# Reading a Minibinder Interface Through Side-Chain Swaps

The target is a Bacteroidota oxepin-CoA hydrolase / 3-oxo-5,6-dehydrosuberyl-CoA semialdehyde dehydrogenase, possibly a single domain of it.

Target sequence: MNHLSDKENRGSLVAKESRNTLLKLFLSLNPENKALWGKMNPQQMVEHLIEQVQYTNGTKEPFCEVSEEEAMRAKLANIYSDREIPKNVILGELPGQLRYPDLQTAIDQLMTELDTFDQYFKTPGTTAIHGGFGAMNEAEWLIWHSKHFRHHLKQFGLMPFTS

Starting binder, 87 residues: MTKDEEVLFWLEEVLKVLEAYKNSTPDELIEALDKLKKKVEKFKKESGNENIFFVILIIKKLQRVARENKGMEMQELVEKLKRMAIN

Backbone model:
């Protein structure tokens, strides 16, 4: 019983029922805030998250960089555990040029991309490819996006560093 | 070193290879990245640091992008790859 609740909690940060709370966290950013590690500014971080969600909501085509066996091992190790993303890891391209006129517009777009994610996964059996973990279903993606969003919220001091 | 510090160390080694090969060819860079990847794979096995997987994943992605962009000017390719490696 508690094991199922733990899995659902790991995915809760970006889940639909948590969207208003997530939005409030992003809206607390000042465009001039400094990252606690790495080189992103707040808008670059939000636009990075937009791109990562776009690979999972039908907007962009993903590519898995490793064999199916390697991907399965990595998925078990990273999705089905409490392991966090290491600092300074970027699994996508940092934009060379910002796509949105300001931070508020980027945050609004990020929330739209998450709504598109929900729509994409409405059809049972739908998956999207993770570059290191292979095909993942909605529950697995909610866990990974939650880890990834938490990583960047911690990067900007919007969440505590506890585990 | 902590596990996060080990990851950062190897990501910095990736950046050093990218910089060192900015005046080379894409094939030479791909080979240099392969040699680095083998060292990283050995480190992962010996250290037990499962997070080193992400360094290996990044290296494989950089090699693929380099293969797909062999016609790009080398300085431009290296700058593209650097934006993908660490932030």
């Amino acid at each position: 019983m508690n094991h199922l609740s733990d899995k659902e909690n790991r995915g809760s940060l970006v889940a639909k029922e948590s969207r208003n709370t997530l939005l409030k966290l992003f809206l607390s950013l000042n465009p001039e805030n400094k990252a606690l590690w790495g080189k992103m500014n707040p808008q670059q971080m939000v636009e990075h998250l937009i791109e990562q969600v776009q690979y999972t909501n039908g907007t962009k085509e993903p590519f898995c960089e490793v064999s199916e066996e390697e991907a399965m091992r990595a998925k078990l190790a990273n999705i089905y555990s409490d392991r966090e993303i290491p600092k300074n890891v970027i699994l996508g391209e940092l934009p060379g040029q910002l796509r949105y006129p300001d931070l508020q517009t980027a945050i609004d777009q990020l929330m739209t991309e998450l709504d598109t994610f929900d729509q994409y996964f409405k059809t049972p059996g739908t998956t999207a490819i993770h570059g290191g973990f292979g095909a993942m279903n909605e529950a697995e993606w909610l866990i990974w996006h939650s880890k990834h969003f938490r990583h960047h919220l911690k990067q900007f001091g919007l969440m505590p560093f506890t585990s | 070193m902590t596990k996060d510090e080990e990851v950062l160390f190897w990501l910095e080694e990736v950046l050093k290879v990218l910089e060192a090969y900015k005046n080379s060819t894409p094939d030479e860079l791909i080979e240099a990245l392969d040699k680095l990847k083998k060292k990283v794979e050995k480190f992962k096995k010996e250290s037990g640091n499962e997070n080193i997987f992400f360094v290996i994943l990044i290296i494989k992605k950089l090699q693929r992008v380099a293969r797909e962009n062999k016609g790009m000017e080398m300085q431009e390719l290296v700058e593209k790859l650097k934006r993908m490696a660490i932030n």

The site combines target helix residues such as E70, A74, N78 and W144, the strand residue F133, and loops including F63–V66, R83–L94 and G131–G132. Binder helix 3 makes most of the starting contacts, with helices 1 and 4 also touching.

All structures and binding effects here come from computation, not measurement. Each mutant is built on and compared with the template, the best design so far.

## Mutant 1

The swaps are F to Q at position 53, K to Y at 61 and K to Y at 80. Against the template, this mutant ranks far lower for predicted binding.

No reliable bound arrangement emerges. In the template, helix 3 sets F53 against target V66, A74, G132 and F133, and K61 against target E65, while binder K80 has no stable contact. Losing the aromatic ring is a plausible cause, but the swaps cannot be separated.

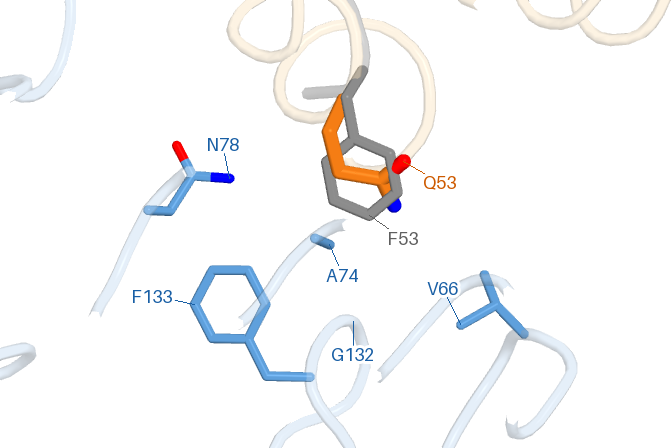
F to Q at binder position 53 near target V66, A74 and F133, with the old side chain gray, the new one orange and target residues blue. Each close-up shows one of several predicted models, with close polar atoms joined by dashes; the text goes by what most predictions agree on, which may be fewer bonds.

## Mutant 2

The swap is I to M at position 58, in helix 3. Predicted binding is essentially preserved.

Isoleucine only grazes target I90, and methionine makes no lasting contact, so little seems at stake. The template keeps I58.

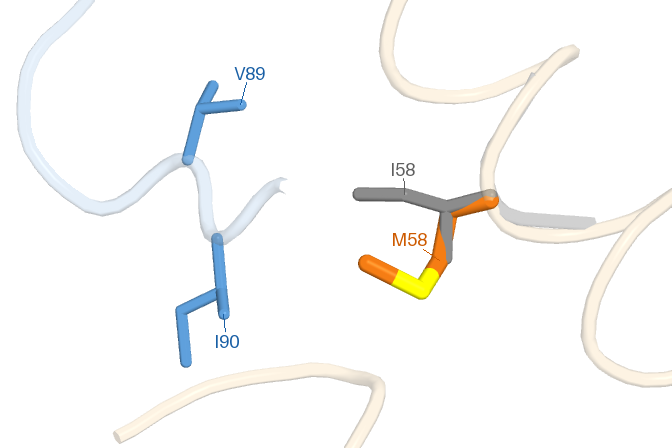
I to M at binder position 58, with target V89 and I90.

## Mutant 3

The swaps are F to L at position 54, R to Q at 83 and N to H at 87. Calculations indicate that together they disfavor complex formation.

In helix 3, F54 lies against target N78, L91, F133 and W144, whereas the smaller leucine reaches only P86 and L91. In helix 4, Q83 loses a backbone hydrogen bond to target L94. At the binder's end, H87 gains packing and hydrogen bonds to the backbone of target G92 and L94. Binder E41 also approaches the like-charged target E70. The losses apparently outweigh the gains.

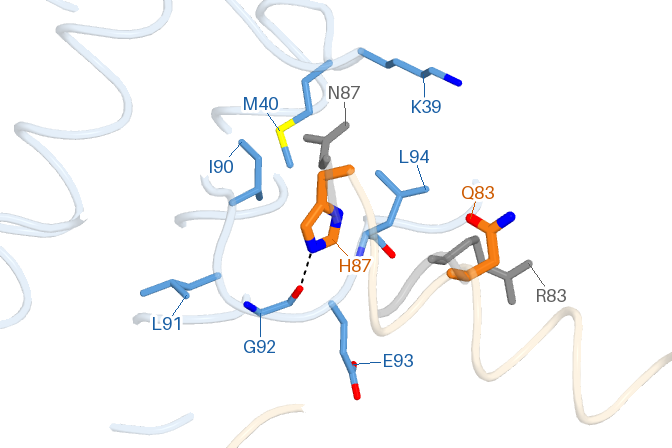
N to H at binder position 87 and R to Q at 83, with target M40, I90 and G92–L94.

## Mutant 4

The swap is L to V at position 11, in helix 1. The mutant ranks about level with the template for predicted binding.

The shorter valine gives up target V89 and just brushes N88, while binder I86 picks up target K39. These changes may offset each other. L11 stays.

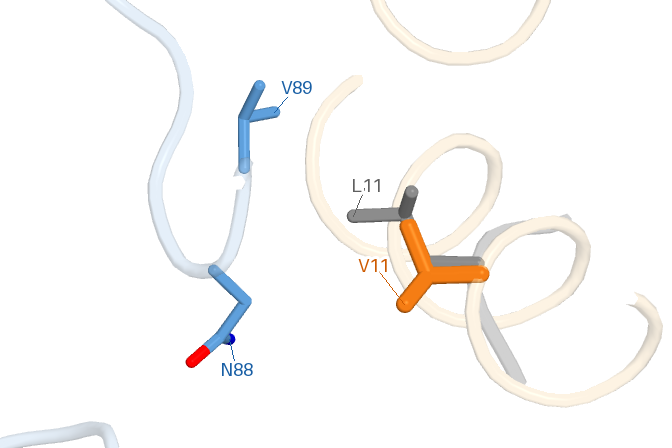
L to V at binder position 11, with target N88 and V89.

## Mutant 5

The swaps are V to L at position 7, L to M at 8 and L to R at 57. Predicted binding is severely impaired.

The complex cannot be modelled with confidence. In helix 1 of the template, V7 meets target V89 and L8 skims N88. In helix 3, L57 rests on target E65, G131 and G132. Arginine may fit poorly so close to backbone, though it is not tested alone.

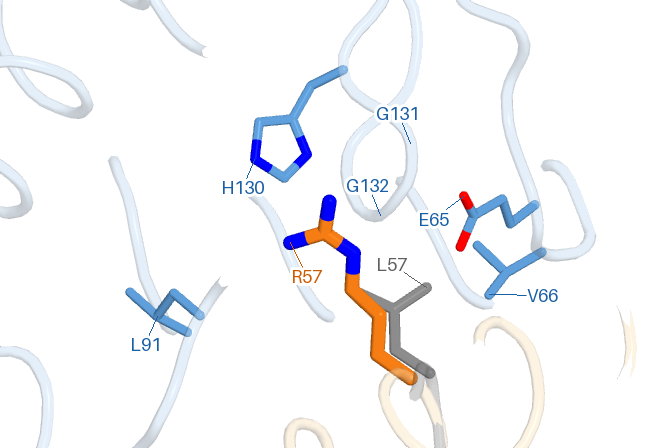
L to R at binder position 57, with target E65, G131 and G132.

## Mutant 6

The swap is F to I at position 54. Calculations indicate that it disfavors the complex.

Isoleucine holds none of the ring's contacts, and neighboring F53 loses target F133. New contacts, from binder L15 to target G92 and binder N87 to target H48, do not compensate. As with leucine, hydrophobicity seems insufficient without the ring's reach.

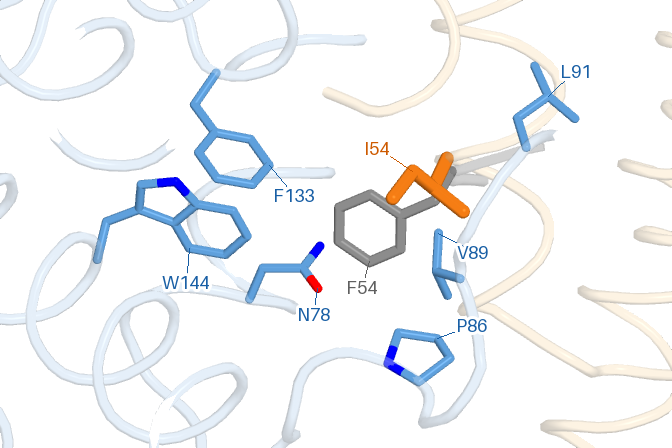
F to I at binder position 54, with target N78, L91, F133 and W144.

## Mutant 7

The swap is E to L at position 50, in helix 3. Predicted binding ranks about equal to the template's.

Both side chains lie against target R83, suggesting that negative charge is dispensable here. Binder N51 gains a hydrogen bond to that arginine, while binder F53 loses target F133. E50 stays.

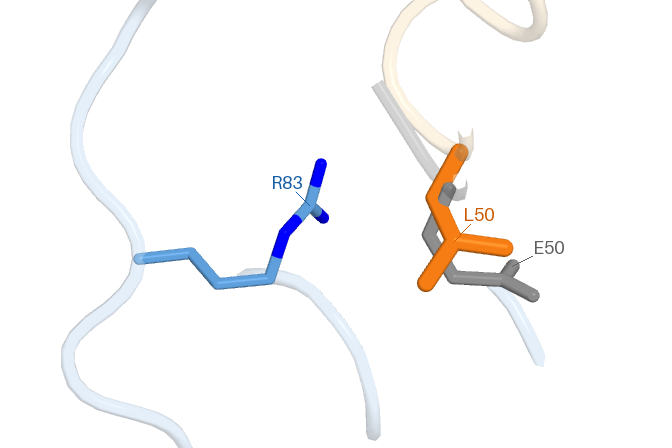
E to L at binder position 50, with target R83.

## Mutant 8

The swaps are D to N at position 4, E to D at 50 and F to S at 53. Binding is predicted to suffer greatly.

No dependable docking is found. In the template, D4 touches target P86 and E50 touches target R83. Their replacements are conservative, so suspicion falls on the small, polar serine at 53, without proof.

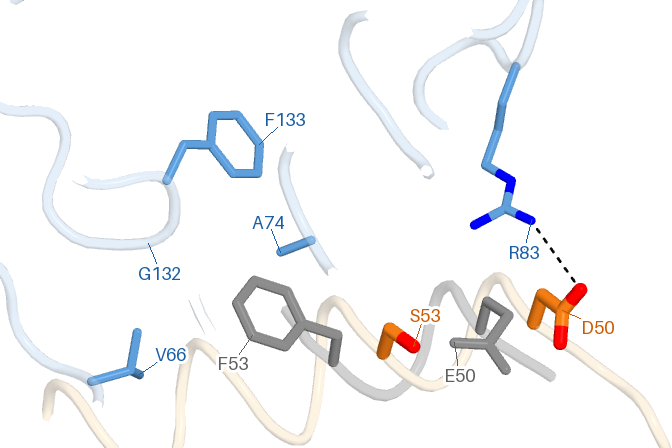
F to S at binder position 53 and E to D at 50, with target A74, R83 and F133.

## Mutant 9

The swaps are K to Y at position 60, M to Y at 84 and A to V at 85. Calculations indicate that the combination favors complex formation, and it becomes the template.

In helix 3, Y60 keeps lysine's packing against target E65 and V66 but loses its salt bridge to E70. In helix 4, Y84 lies against target G92 and E93, which methionine only grazed, and hydrogen-bonds to E93. V85 adds a faint touch on target N88. Elsewhere, binder L11 shifts from target V89 to N88, and binder L57 loses target G131. Tyrosine's ring and hydroxyl look well suited to position 84, but the credit belongs to the group.

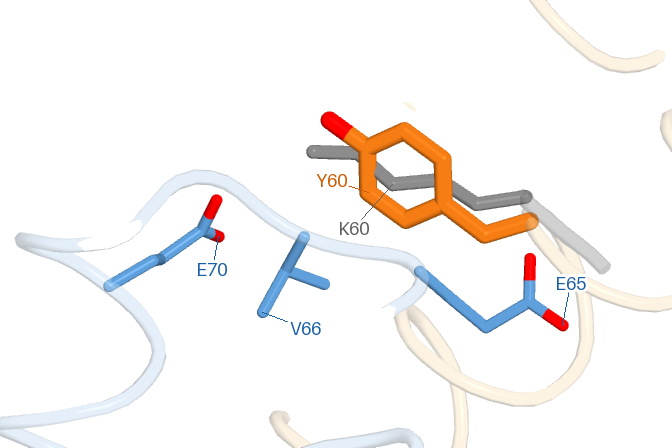
K to Y at binder position 60, with target E65, V66 and E70.

## Mutant 10

The swaps are F to Y at position 53, K to M at 80 and N to I at 87. The mutant ranks below the new template for predicted binding.

Y53 hydrogen-bonds to the backbone of target G132 but loses F133. M80 cannot form the salt bridge that K80 now makes with target E93. I87 loses asparagine's hydrogen bonds to target K39 and N88. Binder I86 gains packing, while L8, L11 and F54 lose some. Any of the swaps could contribute.

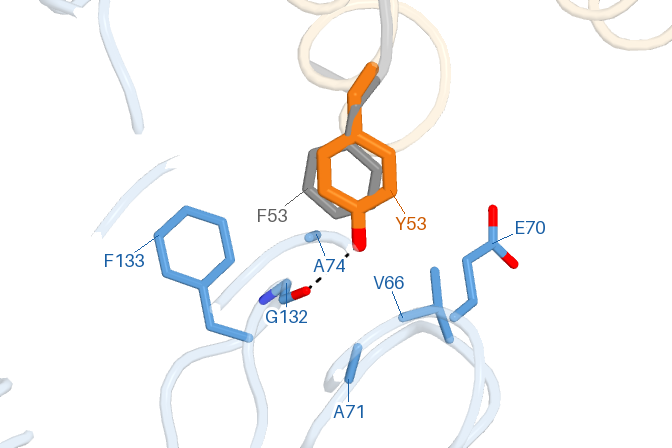
F to Y at binder position 53, with target A74, G132 and F133.

## Mutant 11

The swap is N to D at position 87. Predicted binding improves, and this mutant becomes the template.

Like asparagine, aspartate hydrogen-bonds to target K39 and N88 and touches I90. It adds a hydrogen bond to target Q155 and packing against M40 and L94, although binder L11 loses target N88. A carboxylate is a strong hydrogen-bond acceptor, which probably suits the backbone and side-chain amides here.

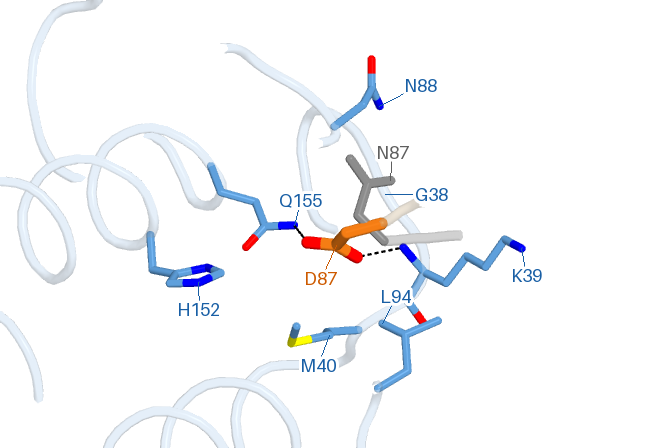
N to D at binder position 87, with target K39, M40, N88 and Q155.

## Mutant 12

The swap is L to D at position 57. Calculations indicate that it strongly disfavors the complex.

Leucine rests on target E65 and G132, while aspartate scarcely reaches G132. Binder F53 loses target G132 and binder F54 loses target F133, despite new contacts nearby. Together with the arginine mutant, this suggests a need for uncharged packing.

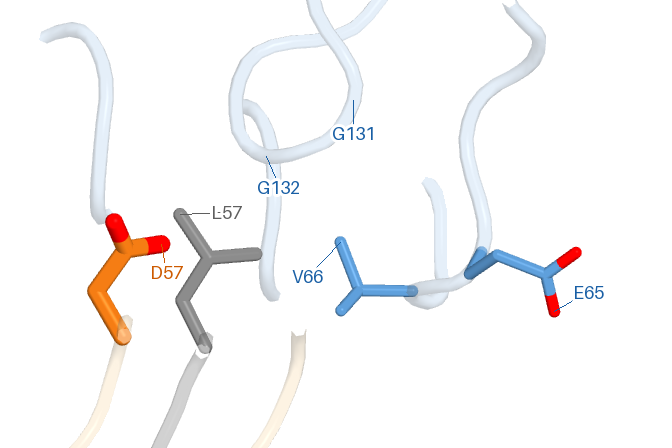
L to D at binder position 57, with target E65 and G132.

## Mutant 13

The swap is V to W at position 85. The mutant ranks far below the template for predicted binding.

Valine lightly touches target N88 and I90, and tryptophan only skims L94. The larger changes are indirect: binder K80 and Y84 lose their bonds to target E93, and binder D87 loses target M40. The bulky ring probably disturbs how helix 4 sits.

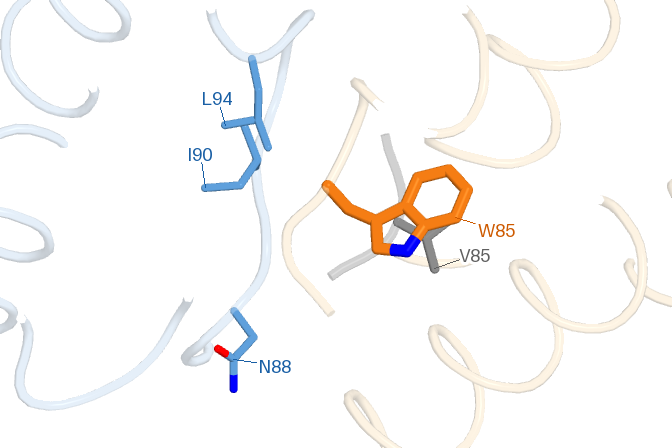
V to W at binder position 85, with target N88, I90 and L94.

## Mutant 14

The swap is D to V at position 87. Predicted binding is impaired.

Valine makes only glancing contact with target K39 and N88, and aspartate's hydrogen bonds disappear. Extra packing by binder L11 and I86 does not make up the difference, suggesting that polar interactions matter here.

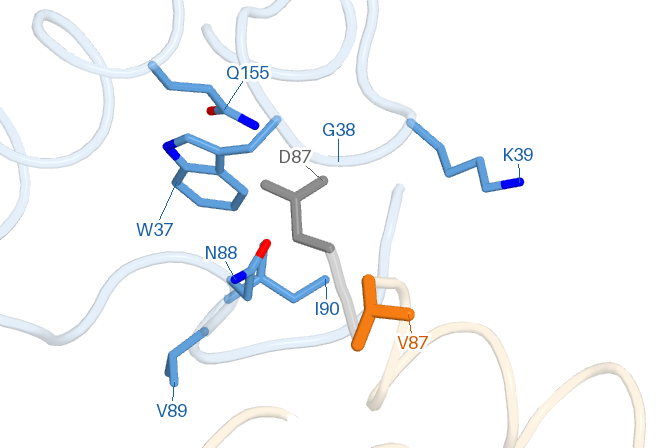
D to V at binder position 87, with target K39, N88 and Q155.

## Mutant 15

The swap is F to I at position 53. Calculations indicate that it works against complex formation.

The ring spans target E70, A74, G132 and F133, whereas isoleucine just brushes A74 and N78. Binder F54 also loses target N78 and F133, and binder V7 loses target P86. The two phenylalanines appear to support each other's placement.

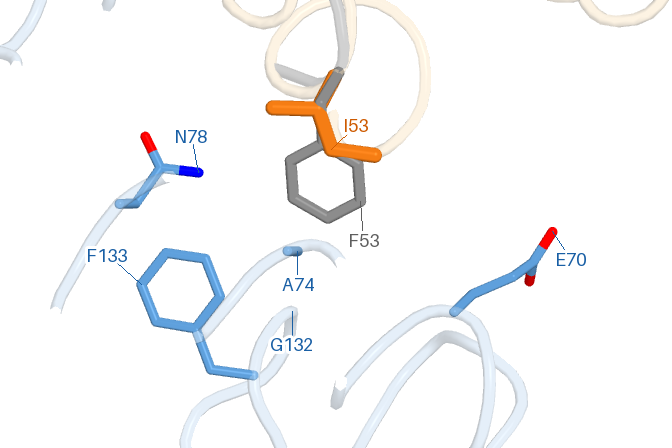
F to I at binder position 53, with target E70, A74, G132 and F133.

## Mutant 16

The swap is D to I at position 4, in helix 1. Predicted binding ranks about even with the template's.

Isoleucine settles against target P86, which aspartate only grazes, while binder D87 loses target M40. With no clear gain, D4 stays.

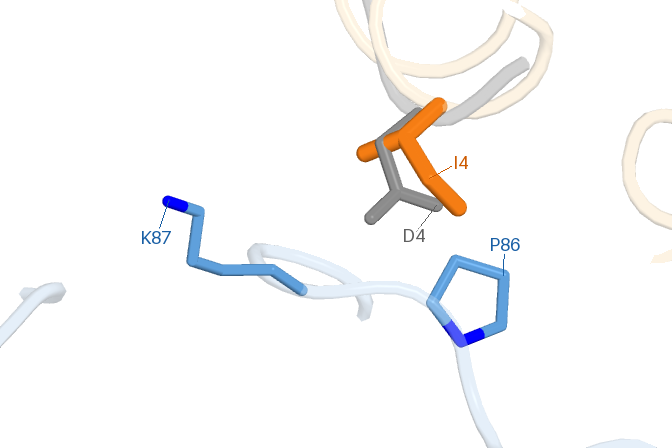
D to I at binder position 4, with target P86 and K87.

## What the target wants

The best design is mutant 11, carrying Y60, Y84, V85 and D87. It ranks far above the start for predicted binding, with a confidently modelled interface.

Final sequence: MTKDEEVLFWLEEVLKVLEAYKNSTPDELIEALDKLKKKVEKFKKESGNENIFFVILIIYKLQRVARENKGMEMQELVEKLKRYVID

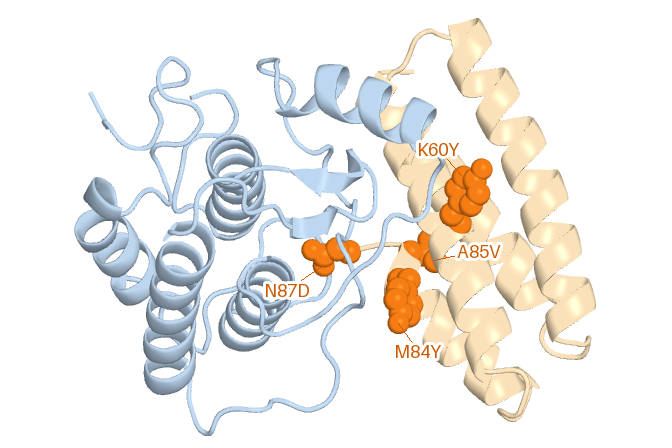
The final complex, with the target pale blue, the binder pale orange and side chains that differ from the start as orange spheres.

The predictions favor a nonpolar core on binder helix 3: phenylalanines at 53 and 54 around target F133, and leucine at 57 against target G132. Beside it, binder Y60 meets target V66 and binder R64 forms a salt bridge with target E65.

They also favor a polar anchor at the binder's end. K80, R83 and Y84 converge on target E93, and aspartate at 87 hydrogen-bonds to target K39, N88 and Q155. Tyrosines at 60 and 84 and valine at 85 are supported only as a set.

Binder positions 4, 11, 50 and 58 tolerate the single swaps tried. The predictions argue against replacing either phenylalanine, putting charge at 57, adding tryptophan's bulk at 85, or placing a purely hydrocarbon side chain at 87.